The surface this nanobody covers on its target, endoribonuclease YbeY from the Patescibacteria group, is a stretch of beta sheet bordered by loops and a helix. It mixes hydrophobic side chains with serines and charged residues.

Target sequence: MKETLSVINKTKSRIPVLPILRIKNDILGPKYSLSIAYVNEKTSRELNKKWRHKDCPTNVLSFSLSKNSGELILAPSVIKKETKKFNKNFRDLLGFLVIHGMLHLKGMSHSSRMERAEQKNDKKYFGGHRRGHPHDESRRGRV

Starting binder sequence: QVQLQESGGGLVQAGGSLRLSCAASGNILSILSMGWYRQAPGKEREFVAAISRLGGTKYADSVKGRFTISRDNAKNTVYLQMNSLKPEDTAVYYCASWLGLYWGQGTQVTVSS

Backbone model:
Amino acid sequence: MKETLSVINKTKSRIPVLPILRIKNDILGPKYSLSIAYVNEKTSRELNKKWRHKDCPTNVLSFSLSKNSGELILAPSVIKKETKKFNKNFRDLLGFLVIHGMLHLKGMSHSSRMERAEQKNDKKYFGGHRRGHPHDESRRGRV
Amino acid sequence: QVQLQESGGGLVQAGGSLRLSCAASGNILSILSMGWYRQAPGKEREFVAAISRLGGTKYADSVKGRFTISRDNAKNTVYLQMNSLKPEDTAVYYCASWLGLYWGQGTQVTVSS
């Protein structure tokens, strides 16, 4: 049986348990090979500078390899700093950004269609008994 | 800190085989997809093959069925097995992270008729 999900934590942060495999299979399909790495701010900044020419750390970066393979790079320390901005606790924001990254890997651009897909998946996996509302701010060029 | 070092290039007759190796150092390269690009004299650098950490691969059409990319994550090393070599495969071969974020210095492959 071939693994289709690999998650590596290169940080000292504790990462909450997320249903990533279920979400991946739902958004990207069971044959899609997804690699996720959690990295520190220095690594995030370096990758963001090289890839997007922005010399700052960022919450998530996505790298598509093929139709059936891609990578997400997340920076937990950046995400923790953004929890108030997005009105989400750390687990819910991390989950939302994983969904966001997967939709980009699927080929979606920032649009009304992507926002609806984000909200649908966020509600399905993270928002069943939420006390707050999703925010548009999470969609402003965070990739 | 971040280094990519190719080896295994050389001169080979058409129809022959070569195996290229790329030793990668630095934590950032252990998390990225890696690949091979090549540049023939007077031509632009072109994509050859890439491999993800999970072993997903992508090949240029010109090398499919002849070249095989592989990866040893424990050694942080990427390989390119090149079979059924043709003179048009003559080029400097570069190891790189996917999308060219980091590059090696290159190794020459020359295929004689």

Numbering runs sequentially along each chain and follows no antibody scheme. All structures and outcomes here are computed predictions, plausible but untested by experiment. Each trial modifies the baseline, meaning the best design so far, and its substitutions are carried forward only if they improve on it.

## Trial 1: S52R

Binder S52, in CDR2, only grazes target L65, S69 and E71. What consequence does S52R have for binding?

Prediction: Binding becomes far weaker. The binder has no reliable placement, so new contacts cannot be assigned. A long, charged arginine may not fit where serine sits.

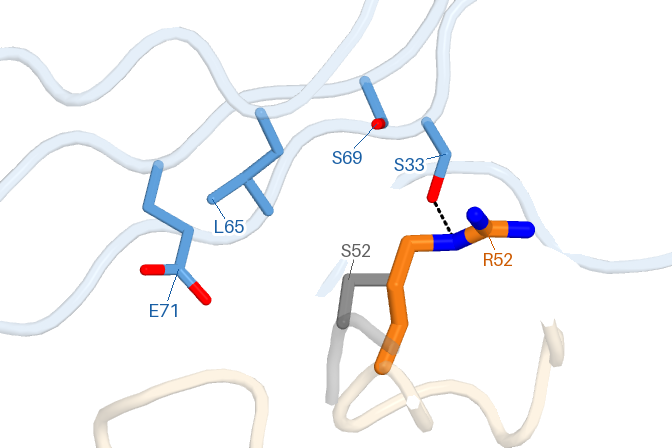
S52R near target S33, L65, S69 and E71, with the old side chain gray, the new one orange and target residues blue. Dashes in these pictures mark polar contacts in a single prediction; the text counts only contacts that most of the models share.

## Trial 2: S33M+S52Y+R53H

Binder S33, in CDR1, hydrogen-bonds to target E71 through both backbone and side chain. In CDR2, S52 brushes the target, while R53 hydrogen-bonds to target S6 and rests against I8. Is S33M+S52Y+R53H an upgrade over the baseline?

Prediction: No, it is a large downgrade, and the binding mode is uncertain. Added bulk at two serines and the loss of arginine's reach are both plausible causes that this trial cannot separate.

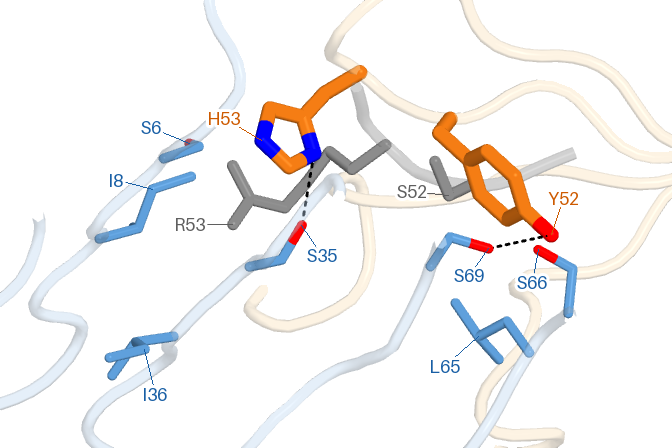
S52Y+R53H with target S6, I8, L65 and S69.

## Trial 3: K58W

Binder K58, in CDR2, makes only glancing contact with target L65. Does K58W compromise binding relative to the baseline?

Prediction: Yes, severely. No dependable complex emerges. The bulky indole may be hard to accommodate, but lysine's faint contact does not explain so large a loss.

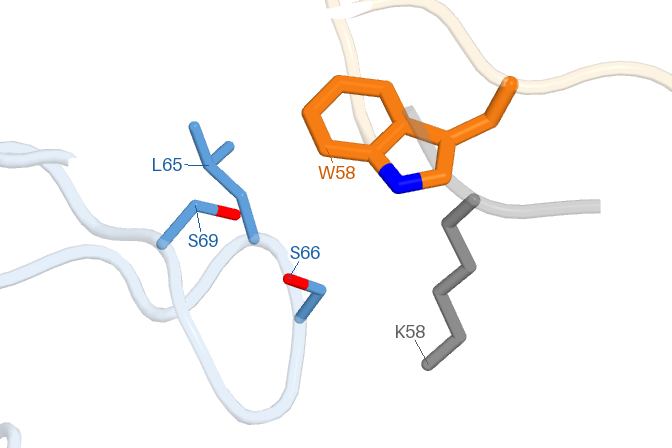
K58W beside target L65, S66 and S69.

## Trial 4: I31L+L54A+L99I

Binder I31, in CDR1, lies against target K10, A37 and I73. L54, in CDR2, covers target T4, L5, S6, S33 and L34, and L99, in CDR3, meets target W51. Suppose someone swaps in I31L+L54A+L99I. Is that an upgrade?

Prediction: No, a downgrade. Binder L31 trades target I73 for V39, and binder I99 adds target F63. Binder A54 gains a backbone hydrogen bond to target S35 but keeps only S33 of its former neighbours. That shrunken patch may account for the loss, though no substitution is isolated.

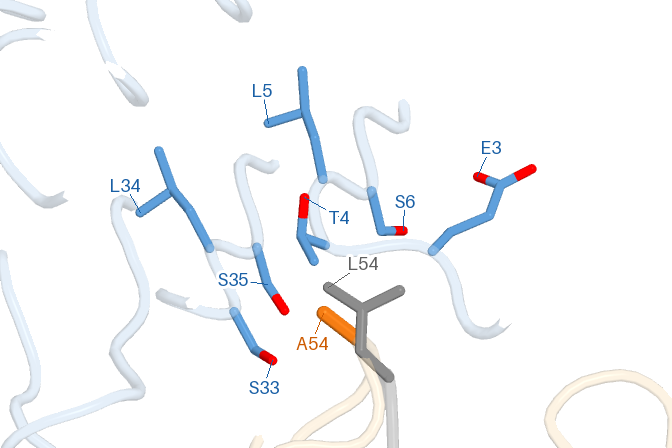
L54A with target T4, L5, S6, S33, L34 and S35.

## Trial 5: I31L+S52T+R53G

Binder I31 contacts target K10, A37 and I73, binder S52 skims the surface near target L65, and binder R53 engages target S6 and I8. What does I31L+S52T+R53G do to binding?

Prediction: Binding becomes much weaker, with no settled orientation. Glycine removes arginine's side chain and may loosen CDR2, while threonine's extra methyl could crowd its surroundings. Their shares, and that of I31L, are unknown.

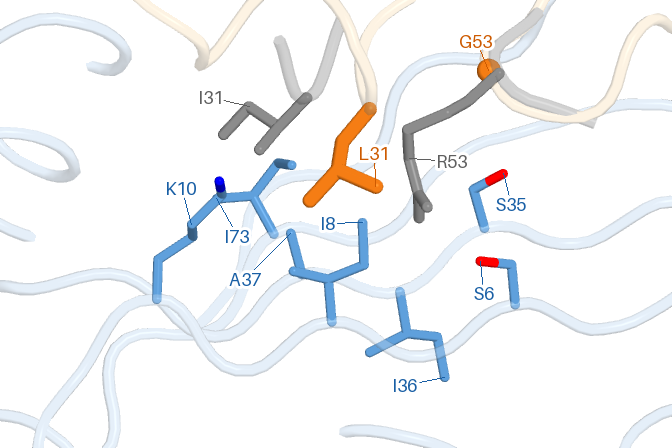
I31L+R53G, overlaid on the baseline pose, with target S6, I8, K10, A37 and I73.

## Trial 6: W98I

Binder W98, in CDR3, hydrogen-bonds to the backbone of target S64 and leans on L65. Is W98I an upgrade over the baseline?

Prediction: No, it is a steep downgrade, and the binder cannot be placed with confidence. Isoleucine is hydrophobic too, but it lacks the broad ring and the NH donor, so hydrophobicity alone seems insufficient here.

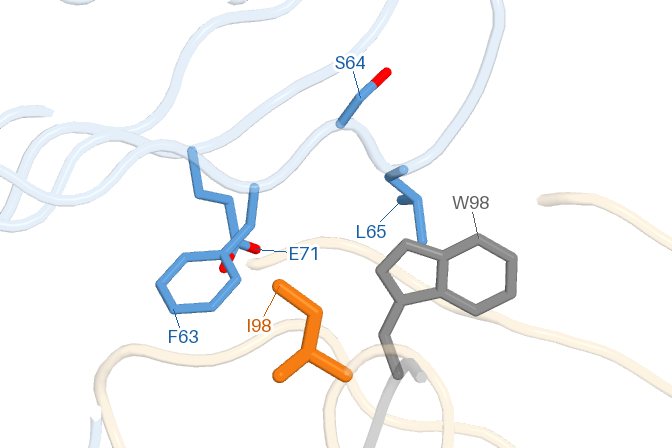
W98I beside target F63, S64, L65 and E71.

## Trial 7: S33D

Binder S33 uses its hydroxyl and its backbone to hydrogen-bond to target E71. Does S33D compromise binding?

Prediction: Yes, badly. The complex is poorly defined. Aspartate would put a negative charge beside the target's glutamate, making repulsion a likely cause.

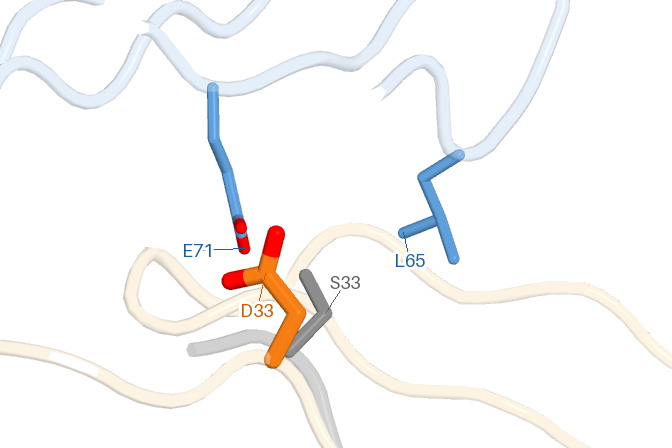
S33D, overlaid on the baseline pose, with target L65 and E71.

## Trial 8: I31Y+A50S+L54V

Binder I31 sits against target K10, A37 and I73. In CDR2, A50 just reaches target L65, and L54 spreads over target T4 to S6, S33 and L34. Suppose someone swaps in I31Y+A50S+L54V. Is that an upgrade?

Prediction: No, a major downgrade, leaving no trustworthy contacts to inspect. Tyrosine may be too large, serine too polar or valine too short, and any combination could be responsible.

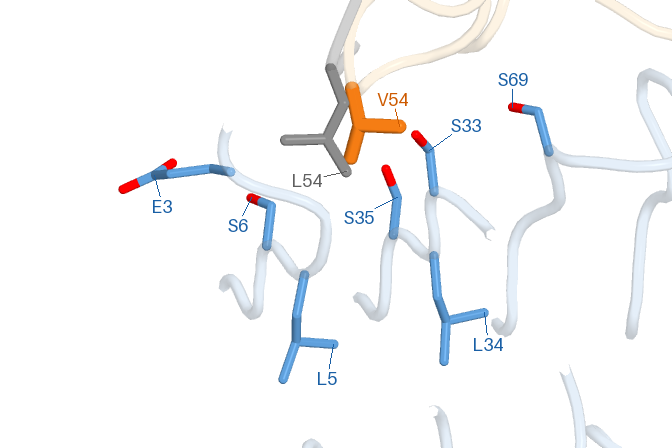
L54V, overlaid on the baseline pose, with target L5, S6, S33 and L34.

## Trial 9: I28L+I31E+S33G

In the binder's CDR1, I28 rests on the target helix at T43, E46 and L47. I31 touches target K10, A37 and I73, and binder S33 hydrogen-bonds to target E71. What consequence does I28L+I31E+S33G have for binding?

Prediction: Binding becomes stronger, and all three substitutions enter the baseline. The binder shifts on the target, leaving its L28 without a steady contact. Binder E31 makes backbone hydrogen bonds to target S6 and S35 and lies against I8, while binder G33 keeps the backbone bond to target E71.

Other binder residues move too. L32 leaves target L47 for I8, A50 and S52 settle against target L65, and R53 loses its hydrogen bond to target S6 and its contact with I8. CDR1 thus gives up the helix and gains backbone bonds to the sheet. Glycine's small size may permit this seating, but the gain belongs to the three substitutions together.

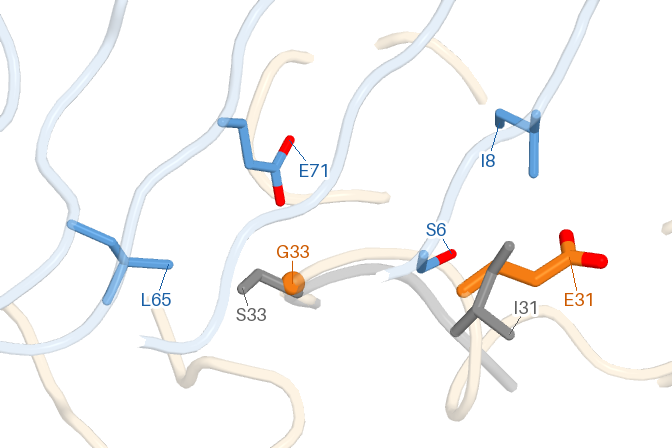
I31E+S33G, with the old binder overlaid on the new pose, near target S6, I8, L65 and E71.

## Trial 10: L32Y+T57F+L99N

Binder L32 now touches target I8, and T57, in CDR2, grazes target L65 and S66. Binder L99 nestles among target W51, F63, E71 and I73. Is L32Y+T57F+L99N an upgrade over the baseline?

Prediction: No, it is a large downgrade with no clear binding mode. Polar asparagine probably suits leucine's largely hydrophobic surroundings poorly, although either new aromatic ring could also interfere.

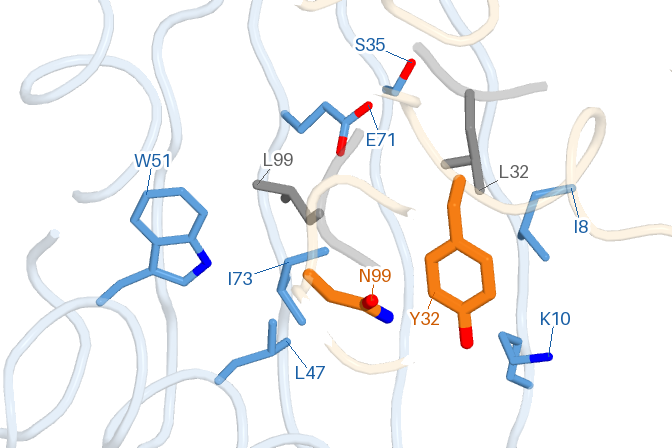
L32Y+L99N with target I8, W51, E71 and I73.

## Trial 11: R53S

Binder R53 now hydrogen-bonds to the backbone of target E3 and L34 and lies along S6. Does R53S compromise binding relative to the baseline?

Prediction: Yes, greatly, and the binder's position becomes uncertain. Arginine offers several hydrogen-bond donors on a long arm, whereas serine is probably too short to bridge these two target segments.

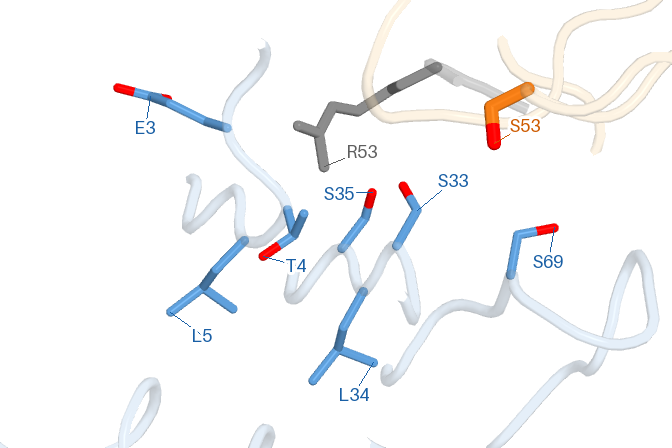
R53S with target E3, T4, L5, S33 and L34.

## Trial 12: W98H

Binder W98 now presses against target F63, S64, L65 and E71. Suppose someone swaps in W98H. Is that an upgrade?

Prediction: No, a severe downgrade, without a convincing complex. Histidine retains an aromatic ring and an NH but is smaller and more polar. Together with W98I, this suggests that the site favors tryptophan's full, flat surface.

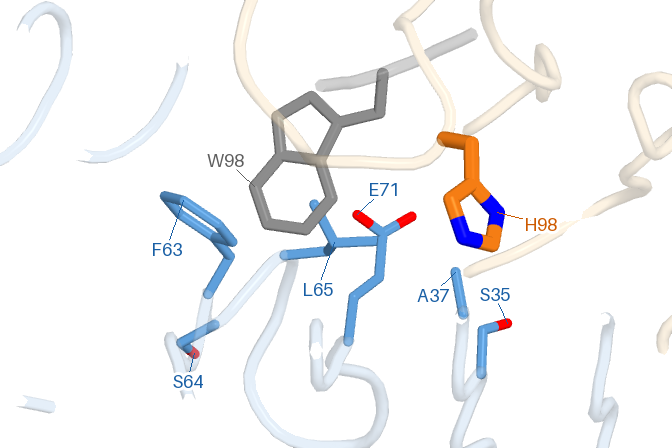
W98H beside target F63, S64, L65 and E71.

## Trial 13: L32Q+I51A+W98N

Binder L32 contacts target I8, and I51, in CDR2, scarcely reaches target L65. Binder W98 covers target F63 to L65 and E71. How does L32Q+I51A+W98N affect binding?

Prediction: Binding becomes far weaker, and no new contacts can be trusted. Losing tryptophan could be enough, judging by the single substitutions there, but a polar glutamine beside target I8 or the trimming of binder I51 may contribute.

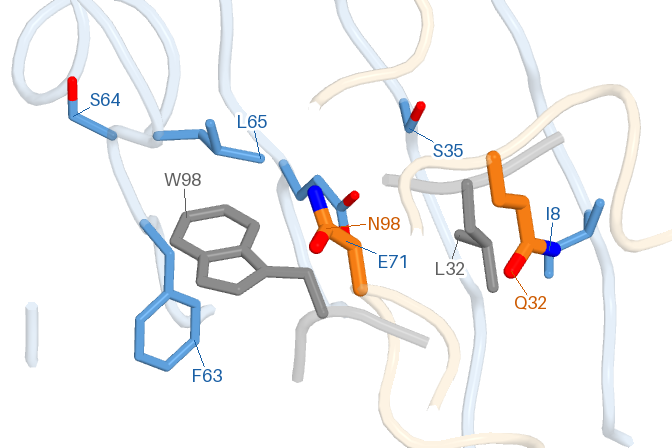
L32Q+W98N, overlaid on the baseline pose, with target I8, F63, S64, L65 and E71.

## Trial 14: L54N

Binder L54 now lies against target K2 and S33. Is L54N an upgrade over the baseline?

Prediction: Yes, it is an upgrade, and L54N joins the baseline. Binder N54 keeps the contact with target S33, loses K2 and hydrogen-bonds to the backbone of target N68. Binder S52 also gains a hydrogen bond to target S69.

Asparagine is close to leucine in shape, and its amide probably suits these polar neighbours better. The earlier alanine and valine have no side-chain hydrogen-bonding groups, though they come with other substitutions and start from a different pose.

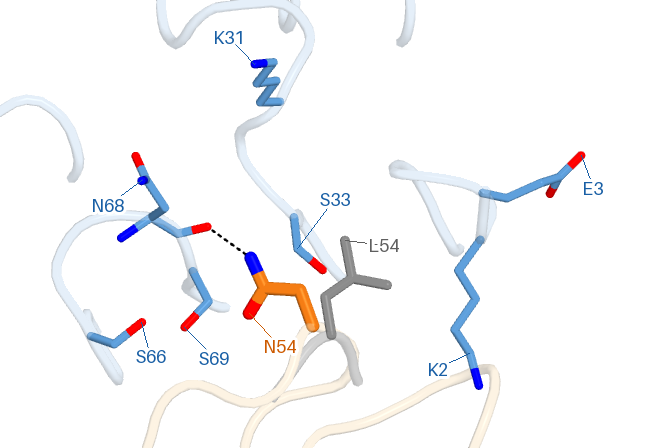
L54N with target K2, S33, N68 and S69.

## Trial 15: S30K+S52R+L99Q

Binder S30, in CDR1, brushes target S6. Binder S52 touches target L65 and bonds to S69, while binder L99 sits among target W51, F63, E71 and I73. Does S30K+S52R+L99Q compromise binding?

Prediction: Yes, heavily, and the binder finds no well-supported position. Arginine removes serine's hydroxyl and is unfavorable by itself in the starting design, while glutamine brings polarity to a hydrophobic patch. Either could be responsible, and the part played by S30K is unknown.

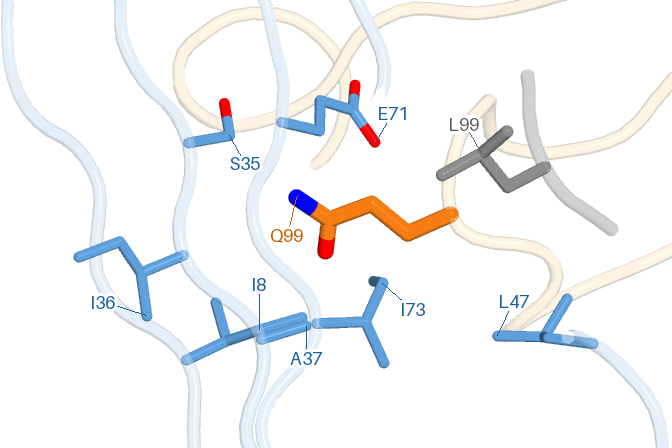
L99Q, overlaid on the baseline pose, with target I8, A37, L47, E71 and I73.

## Trial 16: L101P

Binder L101, in CDR3, rests against target K10. Suppose someone swaps in L101P. Is that an upgrade?

Prediction: No, a large downgrade, with the interface unresolved. Proline restricts the backbone and removes its NH, so it may distort the binder loop that also carries W98 and L99.

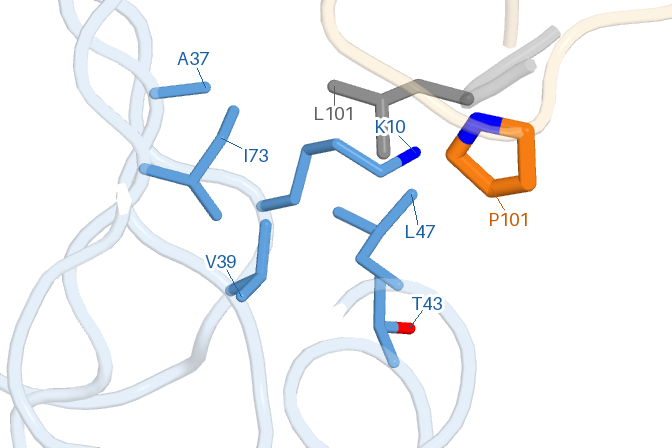
L101P, overlaid on the baseline pose, with target K10, A37, V39 and I73.

## Trial 17: K58R

Binder K58 now hydrogen-bonds to the backbone of target S64. What consequence does K58R have for binding?

Prediction: Binding becomes much weaker, and no reliable arrangement emerges. Arginine keeps the positive charge, but its wider tip may not fit the same geometry. The contacts do not fully explain such a loss from a conservative substitution.

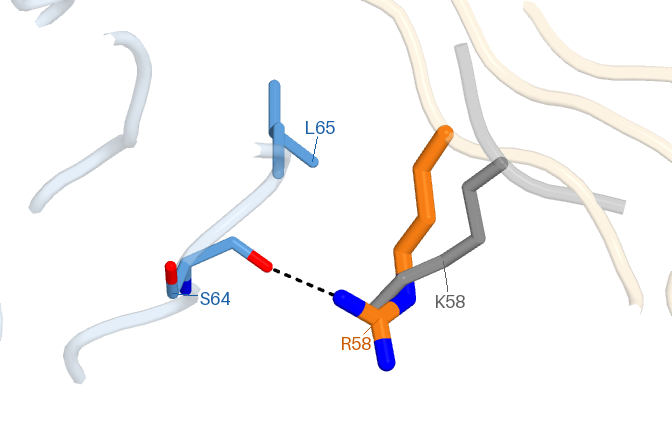
K58R beside target S64 and L65.

## What the target favors

The best design carries I28L+I31E+S33G+L54N. It is predicted to bind far better than the start, and its interface is modelled with confidence.

Final binder sequence: QVQLQESGGGLVQAGGSLRLSCAASGNLLSELGMGWYRQAPGKEREFVAAISRNGGTKYADSVKGRFTISRDNAKNTVYLQMNSLKPEDTAVYYCASWLGLYWGQGTQVTVSS

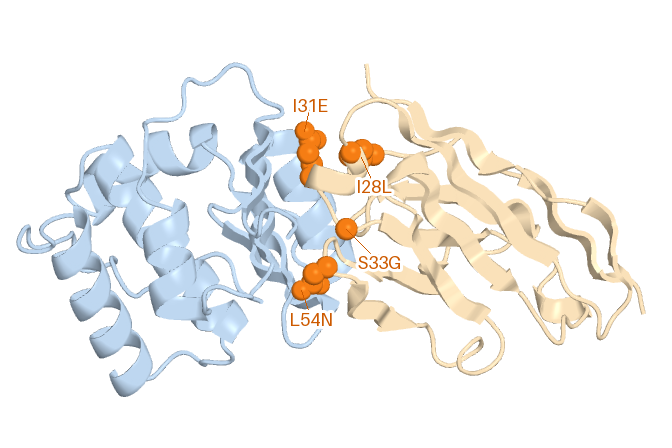
The whole final complex, with the target pale blue, the binder pale orange and the side chains that differ from the start as orange spheres.

The predictions favor a hydrophobic centre supplied by the binder's CDR3: tryptophan at 98 against target F63 to L65, and leucine at 99 among target W51, F63 and I73. Beside them, binder L101 and Y102 engage target K10.

In CDR1, they favor backbone hydrogen bonds to the sheet, from binder E31 to target S6 and S35 and from binder G33 to target E71, with binder L32 against target I8. The evidence supports L28, E31 and G33 only as a set.

In CDR2, the favored side chains are mostly polar and of particular lengths. A small serine at 52 fits by target L65 and S69, a long arginine at 53 reaches target E3, S33 and L34, asparagine at 54 bonds to the backbone of target N68, and lysine at 58 bonds to that of target S64.

Single substitutions in the binder argue against aspartate at 33, arginine at 52, serine at 53, tryptophan or arginine at 58, smaller residues at 98 and proline at 101. Polar amides at 99 also look unfavorable, though that prediction rests only on combined substitutions.